The starting design is a 115-residue nanobody that sits against a mostly helical patch of its target, 5-carboxymethyl-2-hydroxymuconate isomerase from Pseudoalteromonas. Every structure and every effect on binding described here is a computer prediction, not a measurement.

Target sequence: MPHIIIEHSPTLQIDASELLSSVHQSVIDSTLFDITTIKTRLIEYQACLLGDGKKDFVHVQIHLLEGRTQAQKQILSELVLARLQHVLSDSVSLSVHPYDLDPTIYRKN

Starting nanobody: QLQLVESGGGLVQAGGSMRLSCAASRNVKLFYSGWHRQAPGKQRELVAKIMVEFPFYADSVKGRFTISRDNTKNTVYLQMNSLKVEDTAVYYCAALEAKDFERYWGQGTQVTVSS

The predicted pose of the binder on its target:
């Protein structure tokens, strides 16, 4: 059950389907989830300003049900980051963070 | 239990080359394989790693060191070129096994670079 949200700057130079599949595969590689439950999406912002003067960023939010250990979540973040570093220029600001969801209030069909 | 055995360390002159090897005791899926080093009086630091398939390097070794993996031998290599005296350290192999999310360390191999 993870929801994966890829947020990126408007000028990012990469094919959207390549970015989407790369992040999706990195979540699969973590072995933390049933593959059939992974939901990955992109959001492109209209504008951004980065404090270090870089033009582009990618930030990945991973919303997962609570219960994984800190070590498991750290590895998940590292796997996603490694994939992003592989497909994107060193000039792109990259970050990844997982967020625990409360299973007592989460609902799906 | 995964065991890691380093080999290839020793004495080398500055400007020289050396290759370290790290053999895993069994064929396993790893999230991480890599090399760390610890010089006398300093903290252990990352030198190079492979996350799944992708290599990464500490800034101090970029362009001089190359990490590679031979999956048929369950072995990770560190090719060290243009060695400097400041590369002198004990080099440790590390791995993170995908099955159990456990970190494993080798016992280390000494690399000494003389001027």

Numbering runs sequentially along each chain, without an antibody scheme. Target residues are always labelled as such, and all others belong to the binder.

The binder makes contact mainly through hydrophobic side chains on its three recognition loops. In CDR1, Phe31 lies against target Ser30, Ile75 and Leu79. CDR2 follows a target helix, with Met51 on target Glu78, Leu79 and Ala82, Phe54 on target Arg83 and His86, and Phe56 on target Ala82 and Gln85. In CDR3, Leu96 meets target Ile75, and Phe101 rests on target Leu32, Gln72 and Ile75. Each candidate is made from, and compared with, the best design so far, called the parent.

The first candidate combines Phe31→Glu, Met51→Tyr, Phe56→Trp and Phe101→Tyr, replacing residues that together cover the target helix from Gln72 to Gln85. The calculation strongly disfavors it, and no reliable bound arrangement emerges. A carboxylate beside the nonpolar target Ile75 and Leu79 is a plausible cause, since burying a charge is costly, but the larger rings could also crowd the interface.

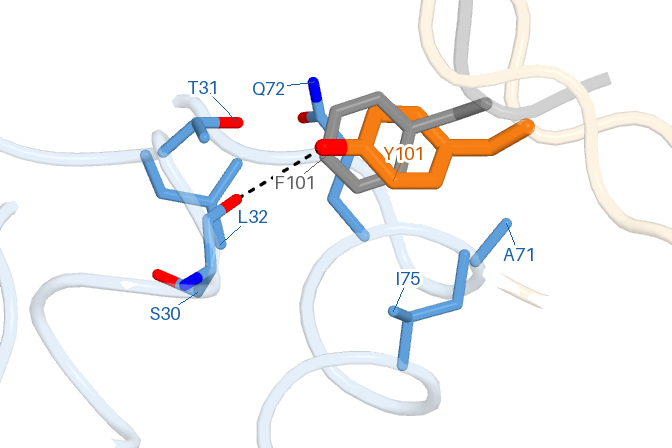
Phe101→Tyr near target Leu32, Gln72 and Ile75, with the old side chain in gray, the new one in orange and target residues in blue. Here and below, any dashes link polar atoms that lie close in one sampled model; the description keeps to bonds found in a majority of the models.

Next come Phe54→Leu, Phe56→Ser, Leu96→Ile and Phe101→Trp. The old CDR2 residues sit around target Ala82 and His86, and both CDR3 residues touch target Ile75. This set is also strongly disfavored, and the binder cannot be placed with confidence. Reshaping both ends of the interface together may leave too little to hold it in position.

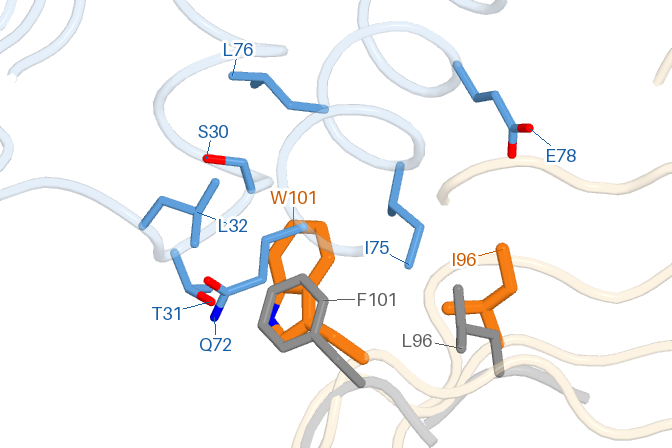
Phe101→Trp and Leu96→Ile beside target Leu32, Gln72 and Ile75.

The third candidate carries Val52→Ile, Phe56→Leu, Leu96→Asn and Phe101→Leu. Val52 only grazes target Asp29 and Leu79, Phe56 covers target Ala82 and Gln85, and Leu96 and Phe101 share target Ile75. The calculation disfavors it by a wide margin and gives no dependable pose. A polar amide and the loss of a ring could both spoil the packing around target Ile75, though neither is tested alone.

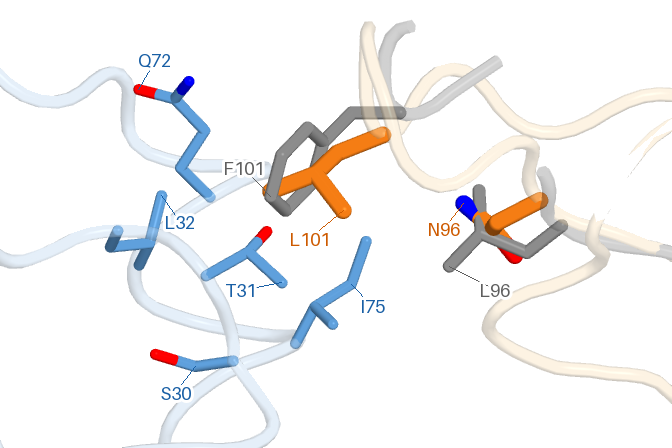
Phe101→Leu and Leu96→Asn with target Leu32, Gln72 and Ile75.

Another candidate brings Val28→Ala, Glu53→Asp, Phe54→Leu and Lys99→Tyr. Of the old residues, only Phe54 has lasting contacts, with target Arg83 and His86. The calculation favors this combination, and it becomes the parent. Asp53 forms a salt bridge with target Arg83, Leu54 keeps the ring's partners, and the unchanged Val52 settles against target Asp29. Ala28 and Tyr99 show no consistent contact here. The shorter, less flexible aspartate may present its charge better than glutamate does, although the credit belongs to the four substitutions as a group.

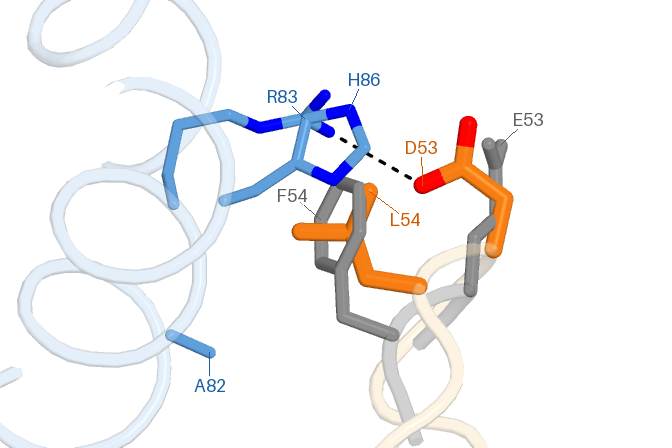
Phe54→Leu and Glu53→Asp next to target Ala82, Arg83 and His86.

On that parent come Leu30→Phe, Phe31→Ile, Met51→Leu and Phe101→Tyr. Leu30 has no regular partner, Phe31 and Met51 both touch target Leu79, and Phe101 lies on target Leu32, Gln72 and Ile75. The candidate is favored, and all four substitutions are carried forward. Tyr101 preserves the ring's packing and adds a hydrogen bond to the backbone of target Ser30. Ile31 lies against target Leu79, and Leu51 against target Glu78 and Leu79. Elsewhere, Ala98 gains target Thr31 while Phe56 loses target Gln85.

The hydrogen bond is an attractive explanation, because tyrosine adds a hydroxyl while keeping the ring. Yet Phe101→Tyr also appears in the strongly disfavored first candidate, so a group's result need not describe each member.

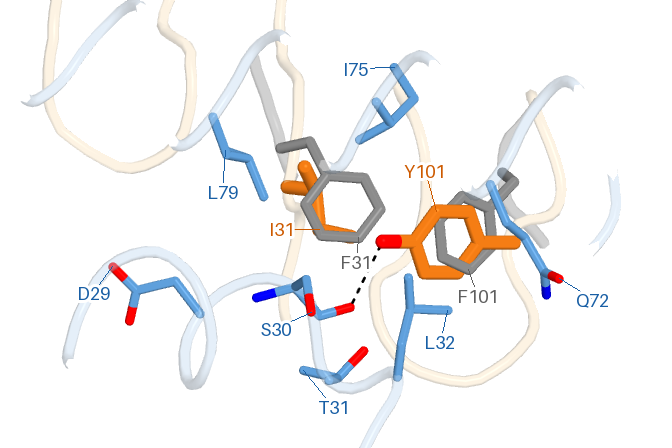
Phe101→Tyr and Phe31→Ile among target Ser30, Leu32, Gln72, Ile75 and Leu79.

The following candidate has Lys49→Asn, Leu54→Tyr, Ala98→Thr and Tyr101→Glu. In the parent, Lys49 forms a salt bridge with target Glu78, Leu54 touches target Ala82, Arg83 and His86, Ala98 meets target Thr31, and Tyr101 bonds to target Ser30. It is heavily disfavored by the calculation, with no trustworthy pose. Giving up both a charge pair and an aromatic contact probably contributes.

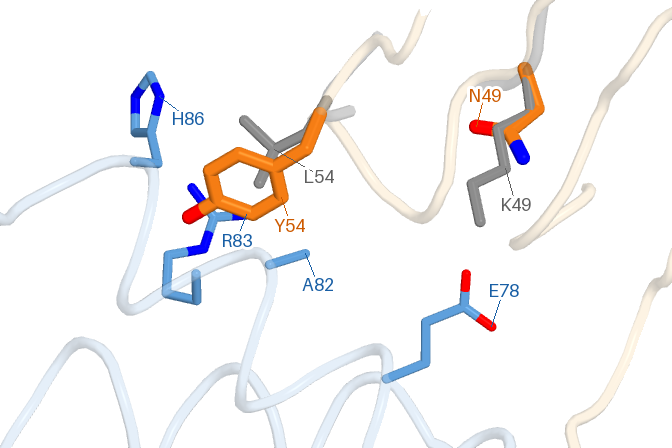
Leu54→Tyr and Lys49→Asn, laid onto the parent's pose, with target Glu78, Ala82, Arg83 and His86.

Next are Ala28→Pro, Phe56→Ser, Tyr99→Leu and Tyr101→Trp. Ala28 has no regular partner, while in this view of the parent Phe56 touches target Ala82, Tyr99 meets target Thr31 and Tyr101 bonds to target Ser30. The calculation disfavors the candidate. Trp101 still covers target Leu32, Gln72 and Ile75 but lacks the hydrogen bond, Ser56 and Leu99 make no lasting contact, and Ile31 loses target Leu79. A larger ring apparently does not make up for these losses.

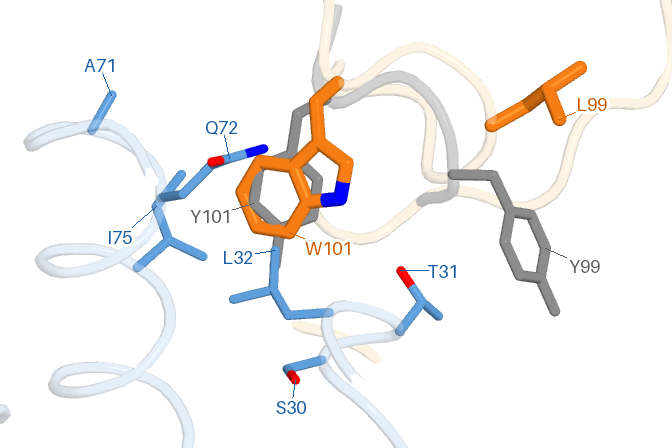
Tyr101→Trp and Tyr99→Leu near target Ser30, Thr31, Leu32, Gln72 and Ile75.

Ile31→Glu, Val52→Thr, Asp53→Tyr and Tyr101→Phe together alter the residues that engage target Leu79, Asp29, Arg83 and Ser30, respectively. The calculation strongly disfavors the result, and its placement is uncertain. The substitutions remove the salt-bridging carboxylate and the hydrogen-bonding hydroxyl while putting a charge at a hydrophobic site, and any of these could be responsible.

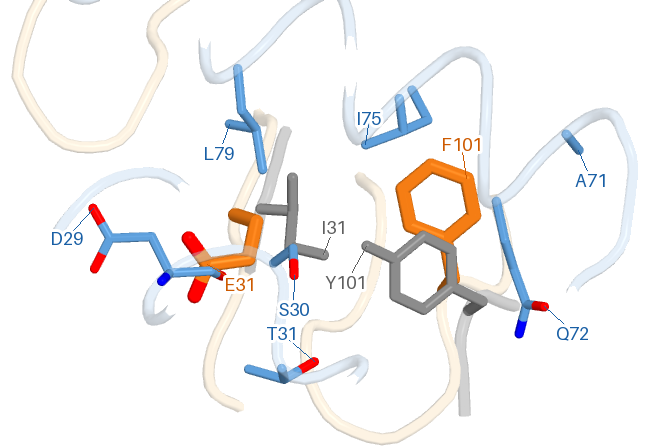
Tyr101→Phe and Ile31→Glu, laid onto the parent's pose, with target Ser30, Gln72, Ile75 and Leu79.

Phe56→Ser is then tried alone, replacing the ring that lies on target Ala82. The calculation is indifferent, and the parent stays. Ser56 has no consistent partner, which suggests that the ring adds little in this parent and that the loss seen with Pro28, Leu99 and Trp101 mainly involves those companions.

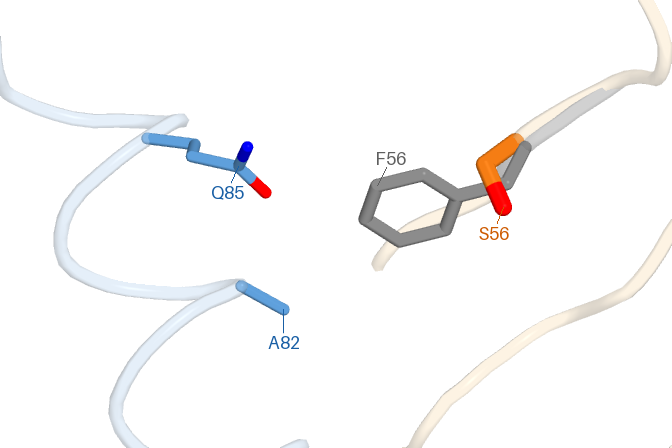
Phe56→Ser beside target Ala82 and Gln85.

Another candidate joins Leu51→Met, Phe56→Asp, Leu96→Ala and Ala98→Gly. Leu51 touches target Glu78 and Leu79, and the other three meet target Ala82, Ile75 and Thr31, in that order. It is sharply disfavored, and no convincing complex emerges. Alanine may be too short to cover target Ile75, and the new aspartate may sit poorly along a helix that carries target Glu78.

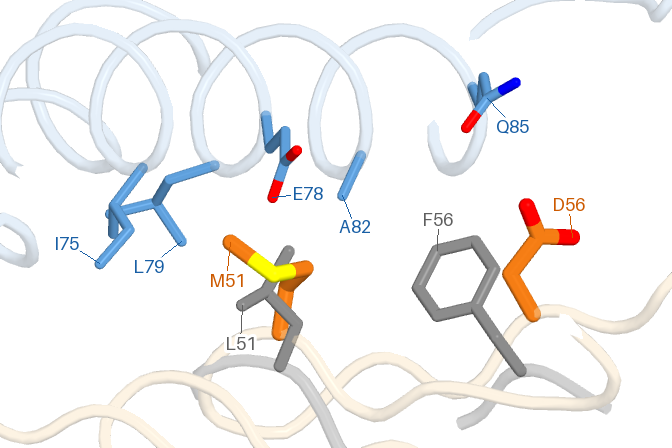
Leu51→Met and Phe56→Asp along target Glu78, Leu79, Ala82 and Gln85.

Ile31→Val, Phe56→Ser, Leu96→Ile and Ala98→Gly change the residues resting on target Leu79, Ala82, Ile75 and Thr31, respectively. This candidate is neither favored nor disfavored, so it is not kept. Val31 only brushes the target and Ser56 has no lasting partner, but Ile96 holds target Ile75, and the Gly98 backbone forms a hydrogen bond with target Thr31. Keeping positions 31 and 96 branched and nonpolar may be why the set is tolerated.

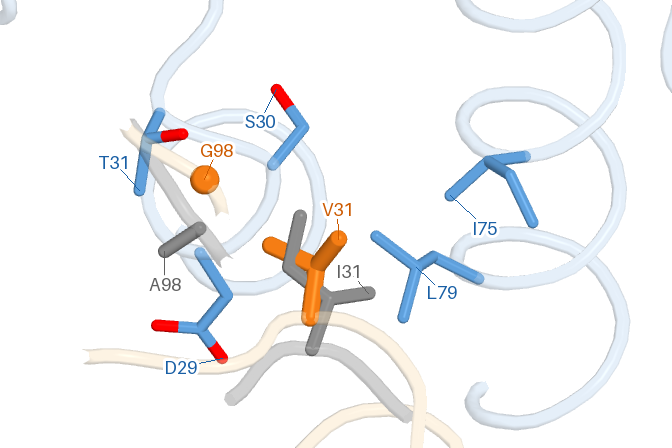
Ile31→Val and Ala98→Gly with target Ser30, Thr31, Ile75 and Leu79.

Tyr101→Met changes only the residue that bonds to target Ser30 and lies on target Leu32, Gln72 and Ile75. The calculation strongly disfavors it and cannot place the binder reliably. Here the effect belongs to one position. Methionine is hydrophobic, but its flexible chain probably cannot stand in for a flat ring tipped with a hydroxyl.

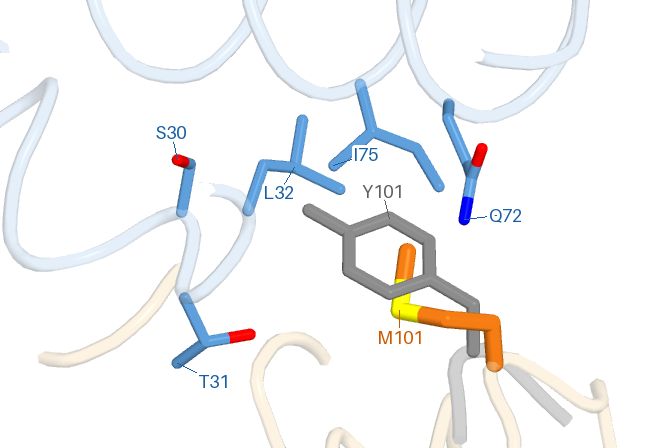
Tyr101→Met among target Ser30, Leu32, Gln72 and Ile75.

Val52→Asp, also made alone, replaces the side chain resting against target Asp29. It too is heavily disfavored, leaving the pose in doubt. The likely reason is repulsion between neighbouring carboxylates, together with the cost of stripping water from them.

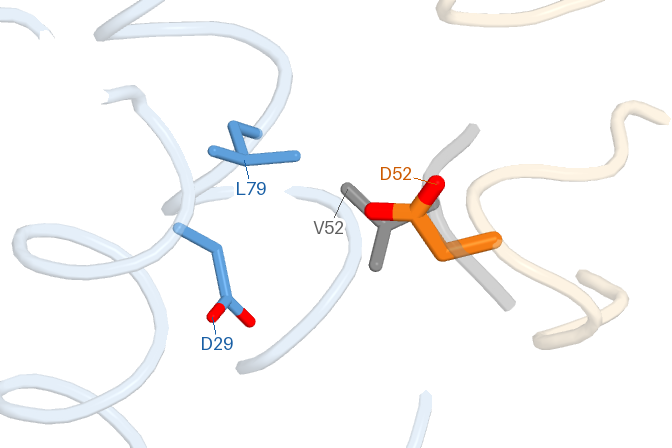
Val52→Asp near target Asp29 and Leu79.

The next set is Ala28→Val, Phe56→Ser, Glu97→Val and Tyr99→Gly. Phe56 touches target Ala82 and Tyr99 target Thr31, while the other two have no regular partners. The calculation disfavors it by a large margin. None of the new residues holds a contact, and Ile31 loses target Leu79, although Lys29 picks up target Thr31. The two CDR3 substitutions may alter that loop's shape, but the contacts alone do not explain so large a drop.

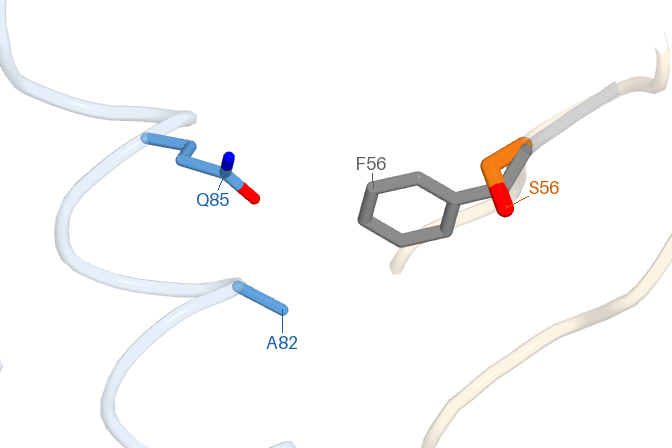
Phe56→Ser in this candidate, with target Ala82 and Gln85.

Leu51→Val shortens the side chain lying on target Glu78 and Leu79. This candidate is disfavored. Val51 touches target Leu79 and Ala82 instead, while Leu54 loses target Ala82 and Ala98 loses target Thr31. Leucine's extra reach may help seat the binder, so that removing one carbon is felt as far away as CDR3.

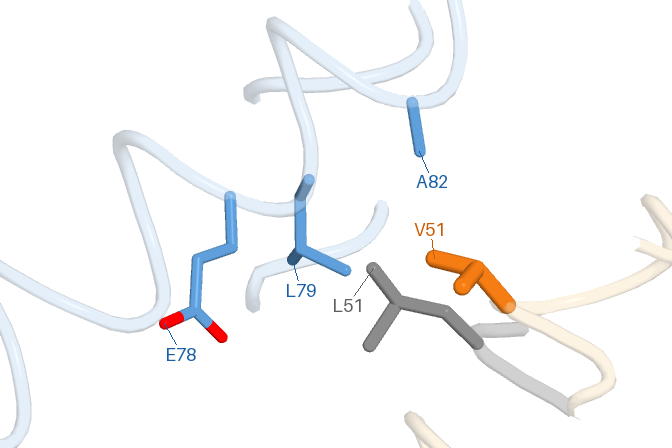
Leu51→Val against target Glu78, Leu79 and Ala82.

Arg103→Glu reverses the charge of a CDR3 residue that has no lasting contact with the target. The calculation favors it, and it becomes the parent. Glu103 has no regular partner either, so the contacts do not explain the gain. Longer-range electrostatics or an effect on the loop's conformation are possibilities.

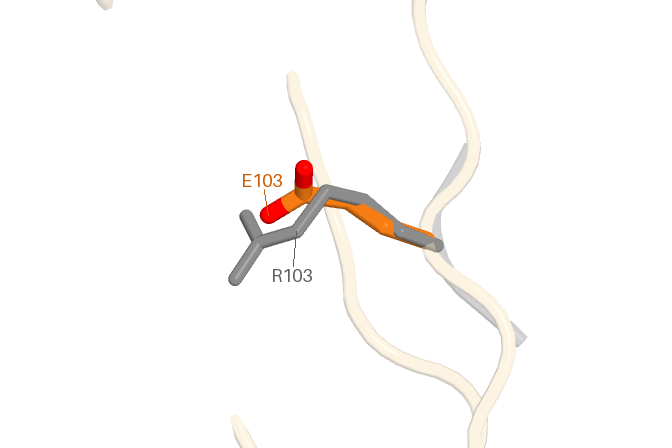
Arg103→Glu, with no target residue close enough to be drawn.

Ser33→Thr adds a methyl group to a CDR1 residue that likewise has no consistent target partner. The calculation shows no real preference, and serine stays. Thr33 gains no lasting contact, so the position seems to accept a little extra bulk without benefit.

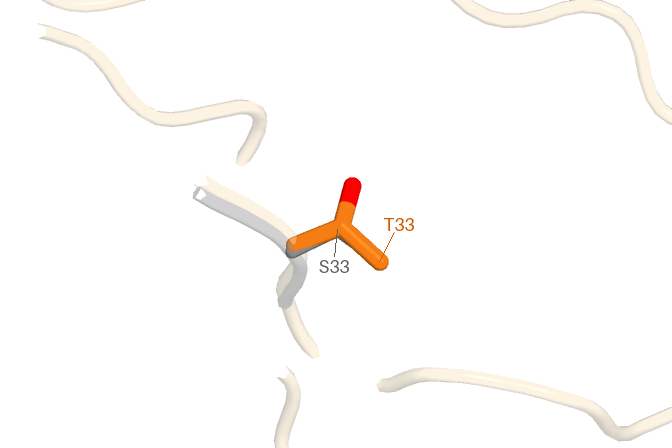
Ser33→Thr, with no target residue near enough to appear.

Phe56→Ser is tried alone on the newer parent, where the ring still touches target Ala82. The result is again about even, and Phe56 remains. Ser56 has no regular partner, and the salt bridge between Lys49 and target Glu78 also disappears, hinting that neither interaction is essential here.

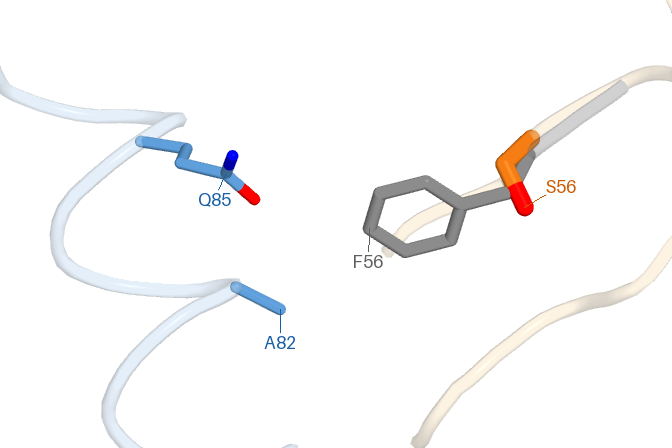
Phe56→Ser next to target Ala82 and Gln85.

A further candidate combines Lys29→Asn, Phe56→Ser, Ala98→Leu and Tyr99→Gly. Lys29 grazes target Thr31, Ala98 rests on it, Phe56 meets target Ala82, and Tyr99 has no lasting contact in this parent. The calculation strongly disfavors the set. Leu98 keeps target Thr31, Gly99 only skims target Thr31, Leu32 and Gln72, Asn29 and Ser56 lack partners, and Ile31 loses target Leu79. Both candidates containing Gly99 fare very poorly, perhaps because glycine loosens CDR3, but that substitution is never isolated.

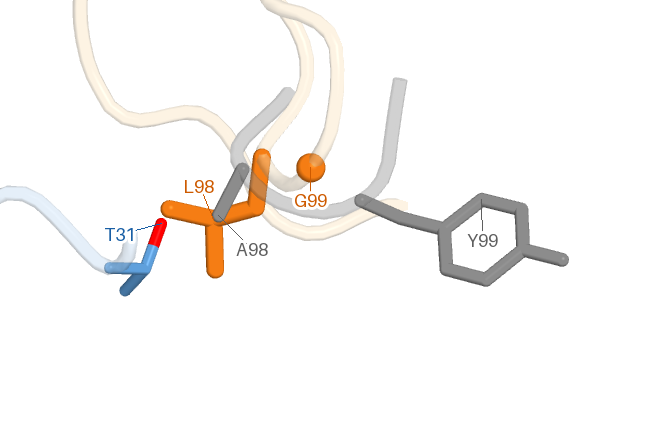
Ala98→Leu and Tyr99→Gly beside target Thr31.

The best design overall is the parent produced by Arg103→Glu. It also carries Val28→Ala, Leu30→Phe, Phe31→Ile, Met51→Leu, Glu53→Asp, Phe54→Leu, Lys99→Tyr and Phe101→Tyr. The calculation strongly favors it over the start and predicts its interface with confidence.

Final nanobody: QLQLVESGGGLVQAGGSMRLSCAASRNAKFIYSGWHRQAPGKQRELVAKILVDLPFYADSVKGRFTISRDNTKNTVYLQMNSLKVEDTAVYYCAALEAYDYEEYWGQGTQVTVSS

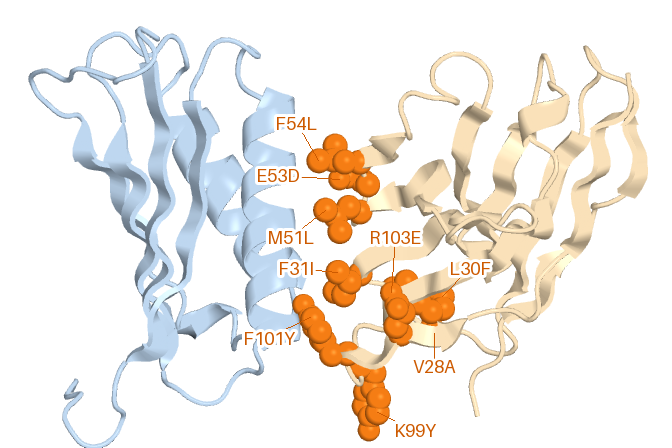
The whole final complex, with the target in pale blue, the binder in pale orange and the side chains that differ from the start as orange spheres.

Against this target, the predictions favor a hydrophobic centre flanked by well-placed polar interactions. Medium-sized aliphatic side chains suit the target helix: Ile31 and Leu51 on target Leu79, Leu96 on target Ile75, and Leu54 on target Ala82, Arg83 and His86. At one end, position 101 is best served by tyrosine, which covers target Leu32, Gln72 and Ile75 while bonding to the backbone of target Ser30. At the other, Asp53 pairs with target Arg83, and the uncharged Val52 suits target Asp29. Lys49 pairs with target Glu78, though that bridge and the Phe56 ring appear dispensable. Glutamate is preferred to arginine at 103 for reasons the contacts leave open.

Single substitutions argue against methionine at 101, aspartate at 52 and valine at 51. With less certainty, because they come only in groups, the predictions also advise avoiding a negative charge at 31, a polar or very small side chain at 96, and glycine at 99.